Interviewer: A phenylalanine sits at the end of a helix in our target, an HMA domain-containing protein from Lacinutrix. The binder is an antibody Fv.

The target sequence is: MKAIVISKNAKEYTFIKDCIANTKGVSNLEVDIINNKFIFDFSTHNIIEGLREKLIAFGFVVEFIY

The starting Fv is: VH: QVQLVQSGAEVKKPGSSVKVSCKASGGSFSKYAISWVRQAPGQGLEWMGRIFPIDGDTNYAQKFQGRVTITADKSTSTAYMELSSLRSEDTAVYYCARLGKKTSGDYYHPYLDVWGQGTAVTVSS VL: DIQMTQSPSSLSASVGDRVTITCRASQSVSSRLSWYQQKPGKAPKLLIYAASNLQSGVPSRFSGSGSGTDFTLTITSLQPEDFATYYCQQITSATETFGQGTKVEIK

Predicted structure:
Amino acid sequence: MKAIVISKNAKEYTFIKDCIANTKGVSNLEVDIINNKFIFDFSTHNIIEGLREKLIAFGFVVEFIY
Amino acid sequence: QVQLVQSGAEVKKPGSSVKVSCKASGGSFSKYAISWVRQAPGQGLEWMGRIFPIDGDTNYAQKFQGRVTITADKSTSTAYMELSSLRSEDTAVYYCARLGKKTSGDYYHPYLDVWGQGTAVTVSS
Amino acid sequence: DIQMTQSPSSLSASVGDRVTITCRASQSVSSRLSWYQQKPGKAPKLLIYAASNLQSGVPSRFSGSGSGTDFTLTITSLQPEDFATYYCQQITSATETFGQGTKVEIK
Repeated sequence: MKAIVISKNAKEYTFIKDCIANTKGVSNLEVDIINNKFIFDFSTHNIIEGLREKLIAFGFVVEFIY
Repeated sequence: QVQLVQSGAEVKKPGSSVKVSCKASGGSFSKYAISWVRQAPGQGLEWMGRIFPIDGDTNYAQKFQGRVTITADKSTSTAYMELSSLRSEDTAVYYCARLGKKTSGDYYHPYLDVWGQGTAVTVSS
Repeated sequence: DIQMTQSPSSLSASVGDRVTITCRASQSVSSRLSWYQQKPGKAPKLLIYAASNLQSGVPSRFSGSGSGTDFTLTITSLQPEDFATYYCQQITSATETFGQGTKVEIK
């Protein structure tokens, strides 16, 4: 399954990238810095819910498309 | 109102393990991270690790990597911290704390907003 | 591996004094810095989040400033209840590191 994360916190893309990349069940992460998009494969919908809560907990405003 | 209630004081021998519990009430347990922080007598606060109960994901301070295990049971709204291979230097008060978040428009701001009462752990021969 | 260094380690002050405590991160933490107050025998209490935002219920004499690596907590008119130990803390996806603390004592 493929997801896109779009961030309103453009200056923090390295931190968001690392948070996504270190999530178990995420693979093939690609970063589009120009459009603030993070594109990746995920194994279960629980991973997306967990990732959303973690990004919010660290102060990021994000939209998930999947 | 969210409360964090911890298990009682413990006295342990060197080389043993301790498991401290932290039960949350009055809020949504799975939506917030739980951090563990200790304080040795007369010393400062020391972060040990964190768990996100929603998916069980953990992060540990490098100092405790390999000795600490943090778990959560969503069905009982309880987080646990287990510290193994205890030494006298591990004598401390152990706190659990919730990683809170506030909205300000579209932004969230992380901090430790709710603290347990602390669990005294004494390690002595 | 982010280290947080507070200065001073302790200070003596009188009621009504202006008190300034600094915190330096070994690398940028953006604005992800919080300040806590701790009184003896009690769990810490949040004062400031996101470097400069006052927590609800905290008196307006407390303020925070800074970003990146250098941060300051200021108490503009010290009150008797403000004698305590103060900690800064950074929060990132990997770690949540505290400074070593600053003890504010009555002169």

How should we read what follows?

Designer: Every structure and every verdict on binding here is predicted, not measured. Binder residues carry VH or VL, numbered sequentially along each chain, and unprefixed residues are the target's. Each design is compared with the incumbent, the best so far. Initially that is the starting Fv, which has no reliable modelled pose.

Interviewer: What does VH K101→F do in CDR-H3?

Designer: Predicted affinity decreases. Neither the lysine nor the phenylalanine version settles convincingly on the target, so contacts cannot explain why. The starting Fv stays.

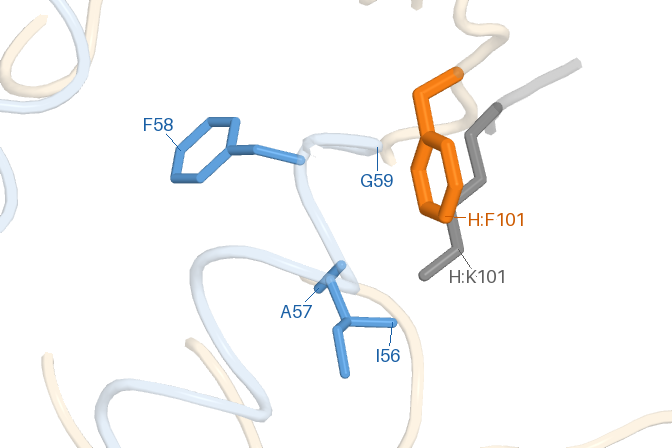
VH K101→F near target I56, A57, F58 and G59, with the old binder laid onto the new pose, the old side chain gray, the new one orange and target residues blue. Throughout, dashed lines are the polar contacts of just the one model drawn; the text counts only contacts that most of the models share.

Interviewer: And VL A94→L, in CDR-L3?

Designer: It is predicted to stabilize the complex and becomes the incumbent. A credible pose appears, with the leucine against helical residues D18 and N22. Its longer, nonpolar side chain probably reaches surface that alanine cannot.

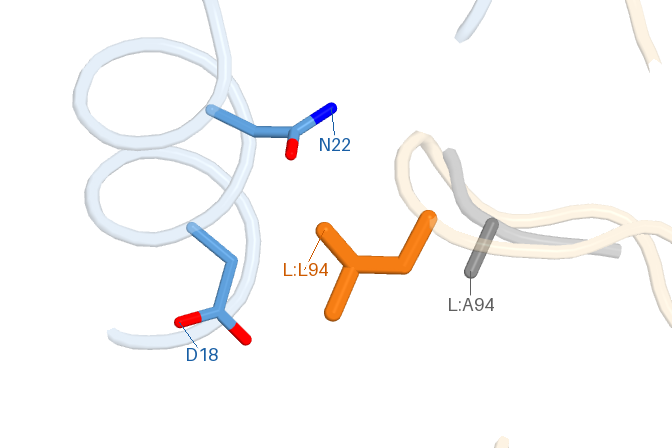
VL A94→L beside target D18 and N22.

Interviewer: What about VL S30→Y, in CDR-L1?

Designer: Predicted affinity decreases, so serine stays. The tyrosine keeps serine's contact with F15 and adds E12, while VH Y108 gains G59. However, VH D57 loses its packing on K54, and VH Y107 comes off V61. Those losses may outweigh the local gain.

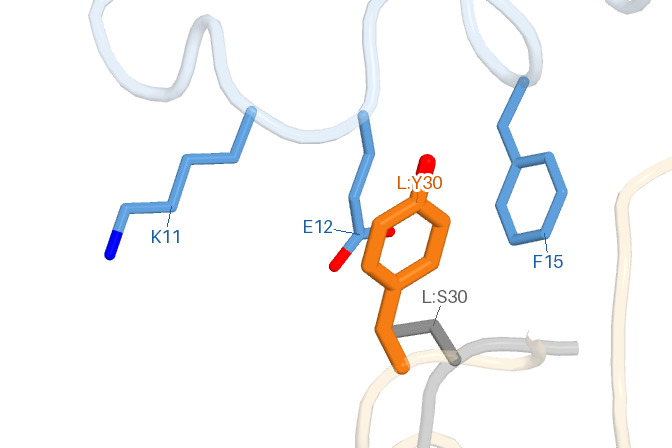
VL S30→Y with target K11, E12 and F15.

Interviewer: Back in CDR-H3, how does VH H109→P fare?

Designer: Predicted affinity increases, and the mutation is kept. The histidine has no consistent contact, and the proline only grazes F58. Around it, VH Y107 gains packing on G59 and VL S30 a hydrogen bond to E12, while hydrogen bonds from VH Y107 to N9 and between the VH Y108 and G59 backbones disappear. Proline restricts the backbone, so I suspect it helps by shaping the loop.

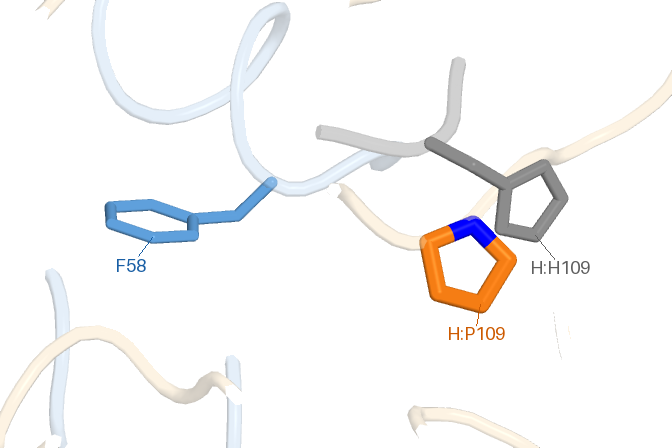
VH H109→P near target F58.

Interviewer: What happens with VH N59→Y/K101→R, in CDR-H2 and CDR-H3?

Designer: The pair is predicted to destabilize the complex severely, and both are dropped. The asparagine's hydrogen bond to N22 gives way to faint tyrosine contacts with N22 and K54. The lysine forms a salt bridge with E53 and touches A57, whereas the arginine rests on I56. VH K31 also loses its bridge to E53, and packing by VH F52 on A57 and VH D57 on K54 goes. Losing those polar pairings plausibly matters, but neither mutation can be blamed alone.

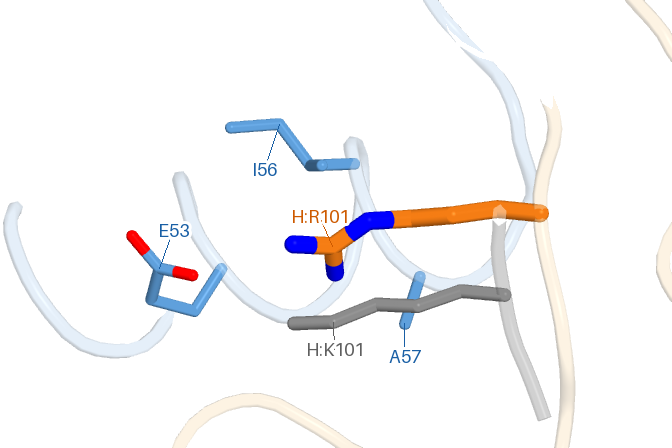
VH K101→R with target E53, I56 and A57.

Interviewer: And VH Y108→H, also in CDR-H3?

Designer: Predicted affinity is essentially unchanged, and the incumbent stays. Tyrosine skims F58 and G59, and histidine skims those plus A57. Either ring seems to contribute little directly.

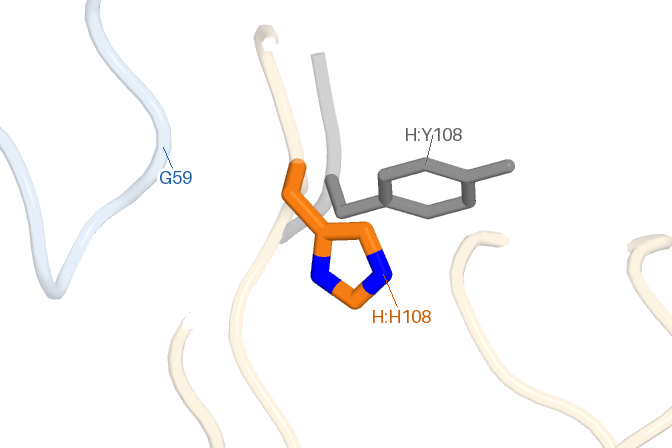
VH Y108→H near target G59.

Interviewer: What does VL T92→A do in CDR-L3?

Designer: It is predicted to stabilize the complex, so it carries forward. Threonine leans on F15, which alanine only brushes, but VL L94 now reaches C19 too. Removing a branched side chain may let the leucine seat better. That is tentative, since packing by VH D57 on K54 and VH L99 on F58 is lost, along with the VL S30 hydrogen bond to E12.

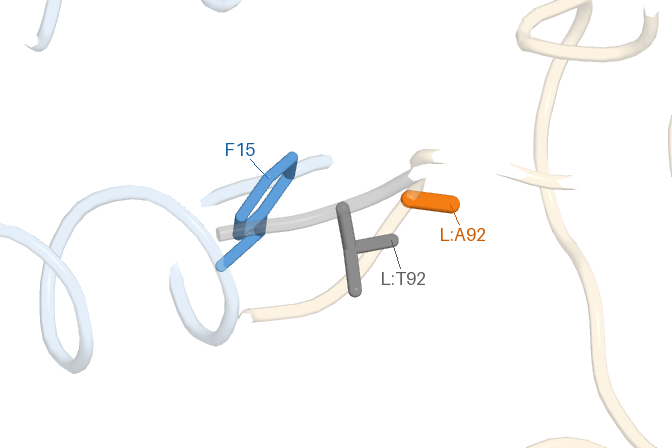
VL T92→A beside target F15, with the old binder laid onto the new pose.

Interviewer: How about VH F52→N, in CDR-H2?

Designer: Predicted affinity decreases sharply, and phenylalanine stays. Its ring covers K54, A57 and F58, while asparagine makes only glancing contact with G50 and K54. The salt bridge from VH K31 to E53 also goes. A small polar amide seems a poor cover for this largely nonpolar patch.

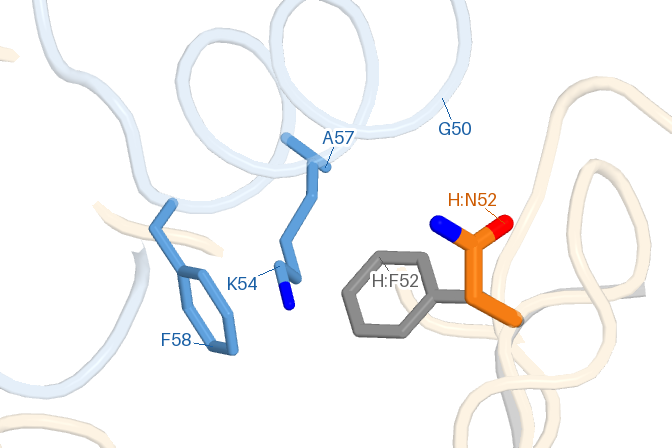
VH F52→N with target G50, K54, A57 and F58.

Interviewer: And VL L94→F?

Designer: This is predicted to destabilize the complex, so leucine remains. Leucine lies on D18, C19 and N22. Phenylalanine keeps the first two, leaves N22 and reaches F15 and F58. VH D57 regains K54, but VL R32 loses its packing on F15 and F60, suggesting that the ring crowds a neighbour.

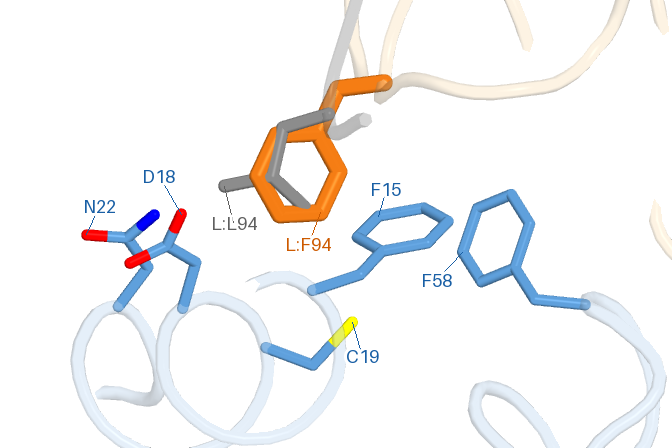
VL L94→F among target F15, D18, C19, N22 and F58.

Interviewer: What about VH P110→E, in CDR-H3?

Designer: There is a large decrease in predicted affinity, and the incumbent holds. Proline sits against F58, which glutamate hardly reaches, and VL L94 comes away from D18 and C19, although VL S30 recovers its hydrogen bond to E12. A flexible, charged residue probably supplies neither the nonpolar surface nor the loop shape of proline.

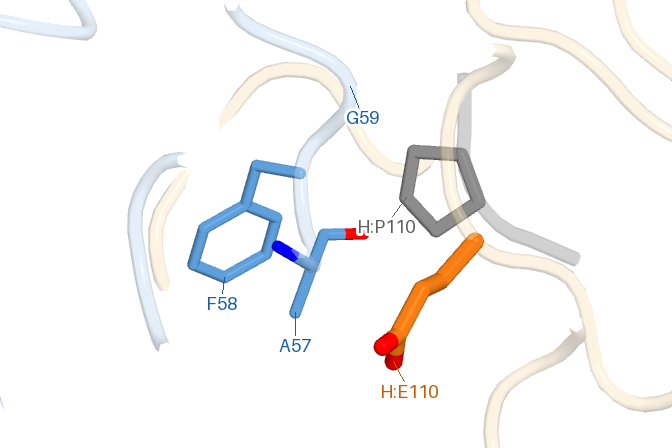
VH P110→E with target A57, F58 and G59.

Interviewer: How does VH K101→Y/VL S30→Y fare?

Designer: Predicted affinity increases, making this the incumbent. VH Y101 trades lysine's salt bridge with E53 for packing on I56 and A57. Where serine just brushes E12, VL Y30 lies against K11 and E12 and hydrogen-bonds to the K11 backbone. VH D55 gains packing on K54 and VH Y107 on V61, while VH K31 loses its bridge to E53.

The added packing may outweigh the lost bridges, but I cannot divide the credit. VL S30→Y alone and phenylalanine at VH 101 each lower predicted affinity in earlier backgrounds, so context probably matters.

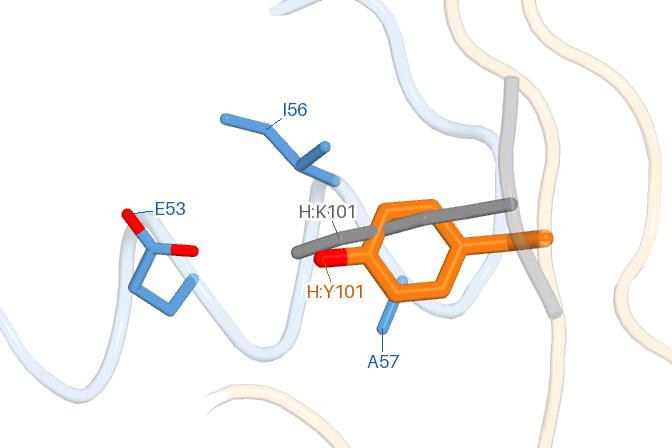
VH K101→Y with target E53, I56 and A57.

Interviewer: And VH F52→G?

Designer: It is predicted to destabilize the complex greatly and is discarded. The packing on K54, A57 and F58 vanishes, with no lasting contact from glycine. VH D55 also loses packing on K54, VH Y101 on I56 and VL R32 on E12. New contacts from VH L99 to F58 and VL L94 to F15 apparently cannot compensate. As with asparagine, the missing ring is the likely cause.

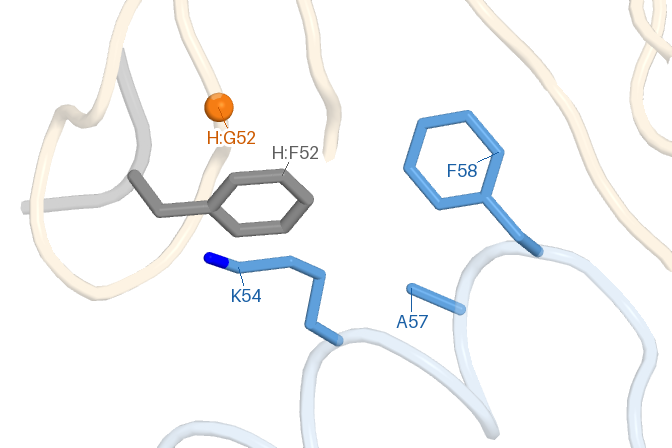
VH F52→G with target K54, A57 and F58.

Interviewer: What does VL A92→T/L94→P do?

Designer: Predicted affinity decreases steeply, so neither is kept. Threonine restores the packing on F15 and VL S93 gains F58, but proline gives up all of leucine's contacts with D18, C19 and N22. VH D55 and VL R32 lose packing on K54 and E12, respectively. Proline may lack the reach, but the pair also undoes a favoured mutation, so either could contribute.

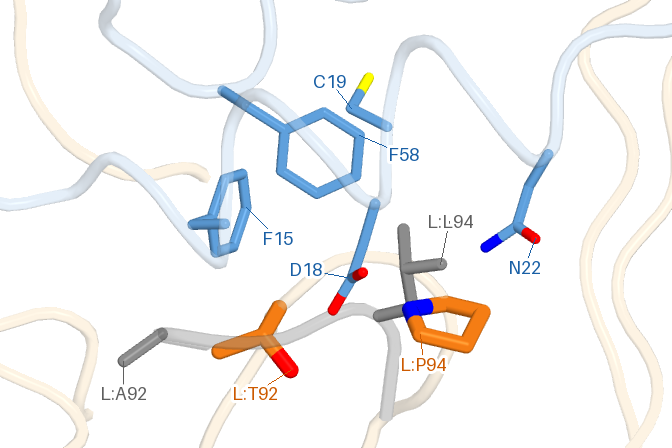
VL A92→T/L94→P with target F15, D18, C19, N22 and F58.

Interviewer: What about VL L94→F on the current incumbent?

Designer: Here it is predicted to destabilize the complex severely, and leucine stays. The ring keeps D18, C19 and N22 and adds F15, but VH Y107 leaves I56 and V61 for N9 and a hydrogen bond to E12. In both backgrounds, the extra bulk seems to disturb packing elsewhere.

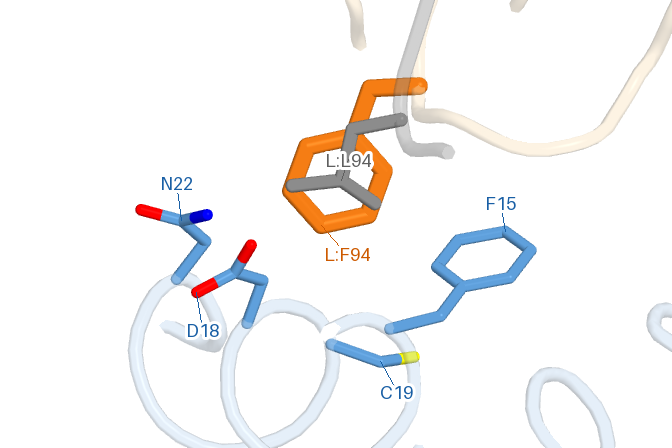
VL L94→F with target F15, D18, C19 and N22.

Interviewer: And VH T103→G, in CDR-H3, combined with it as VH T103→G/VL L94→F?

Designer: Predicted affinity decreases sharply, and the incumbent stands. Threonine and glycine both just graze I56. Phenylalanine again adds F15 to leucine's contacts, while VH Y107 loses I56 and G59. VL L94→F alone gives a large predicted drop, so the glycine's own effect is unclear.

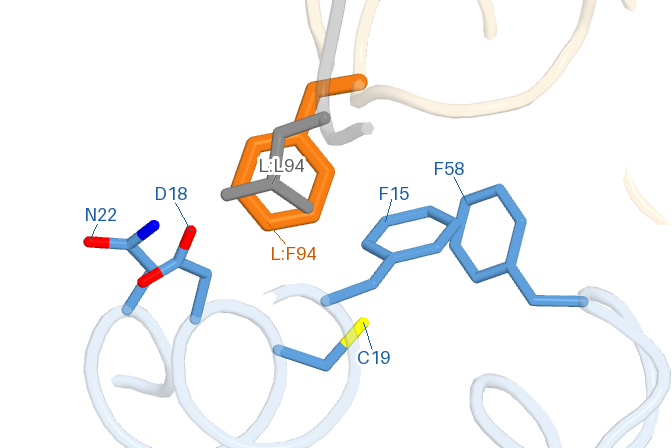
VL L94→F among target F15, D18, C19, N22 and F58.

Interviewer: Which design comes out best overall?

Designer: The one carrying VH K101→Y/H109→P and VL S30→Y/T92→A/A94→L. Its predicted affinity is far above that of the start, and its interface is modelled with confidence.

Its sequence is: VH: QVQLVQSGAEVKKPGSSVKVSCKASGGSFSKYAISWVRQAPGQGLEWMGRIFPIDGDTNYAQKFQGRVTITADKSTSTAYMELSSLRSEDTAVYYCARLGYKTSGDYYPPYLDVWGQGTAVTVSS VL: DIQMTQSPSSLSASVGDRVTITCRASQSVYSRLSWYQQKPGKAPKLLIYAASNLQSGVPSRFSGSGSGTDFTLTITSLQPEDFATYYCQQIASLTETFGQGTKVEIK

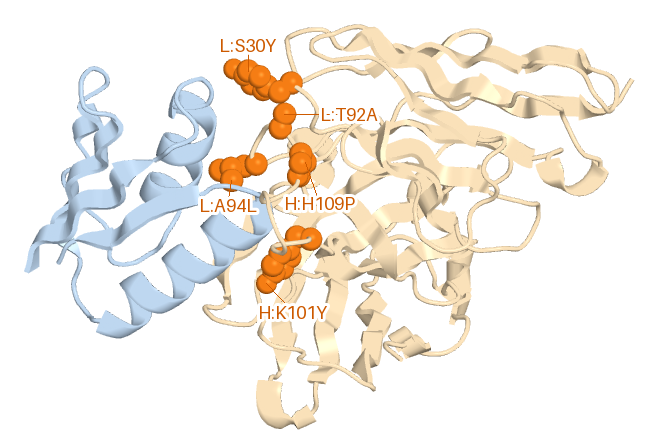
The whole final complex, with the target pale blue, the binder pale orange and side chains that differ from the start as orange spheres.

Interviewer: So what does this target want from a binder?

Designer: The predictions favor enclosing F58 with VH R50, VH F52, VH P110 and VL I91, while VL R32 hydrogen-bonds to its backbone. They particularly favor the aromatic ring at VH 52 and the proline at VH 110. On the neighbouring helix, they favor leucine at VL 94 against D18, C19 and N22, supported by a small residue at VL 92. Proline at VH 109 seems useful for loop shape.

Tyrosines at VH 101 and VL 30 are favored as a pair, covering I56 and A57 on one side and K11 and E12 on the other, while VH Y107 spans I56, G59 and V61. Opposite charges complete the modelled interface, with VH D55 and VH D57 bridging to K54 and VL R32 to E12, though no design tests those residues directly.

The predictions argue against shrinking VH F52, putting glutamate at VH 110 or enlarging VL L94 to phenylalanine. They also caution against judging a side chain by its own contacts, since a local gain can cost packing elsewhere.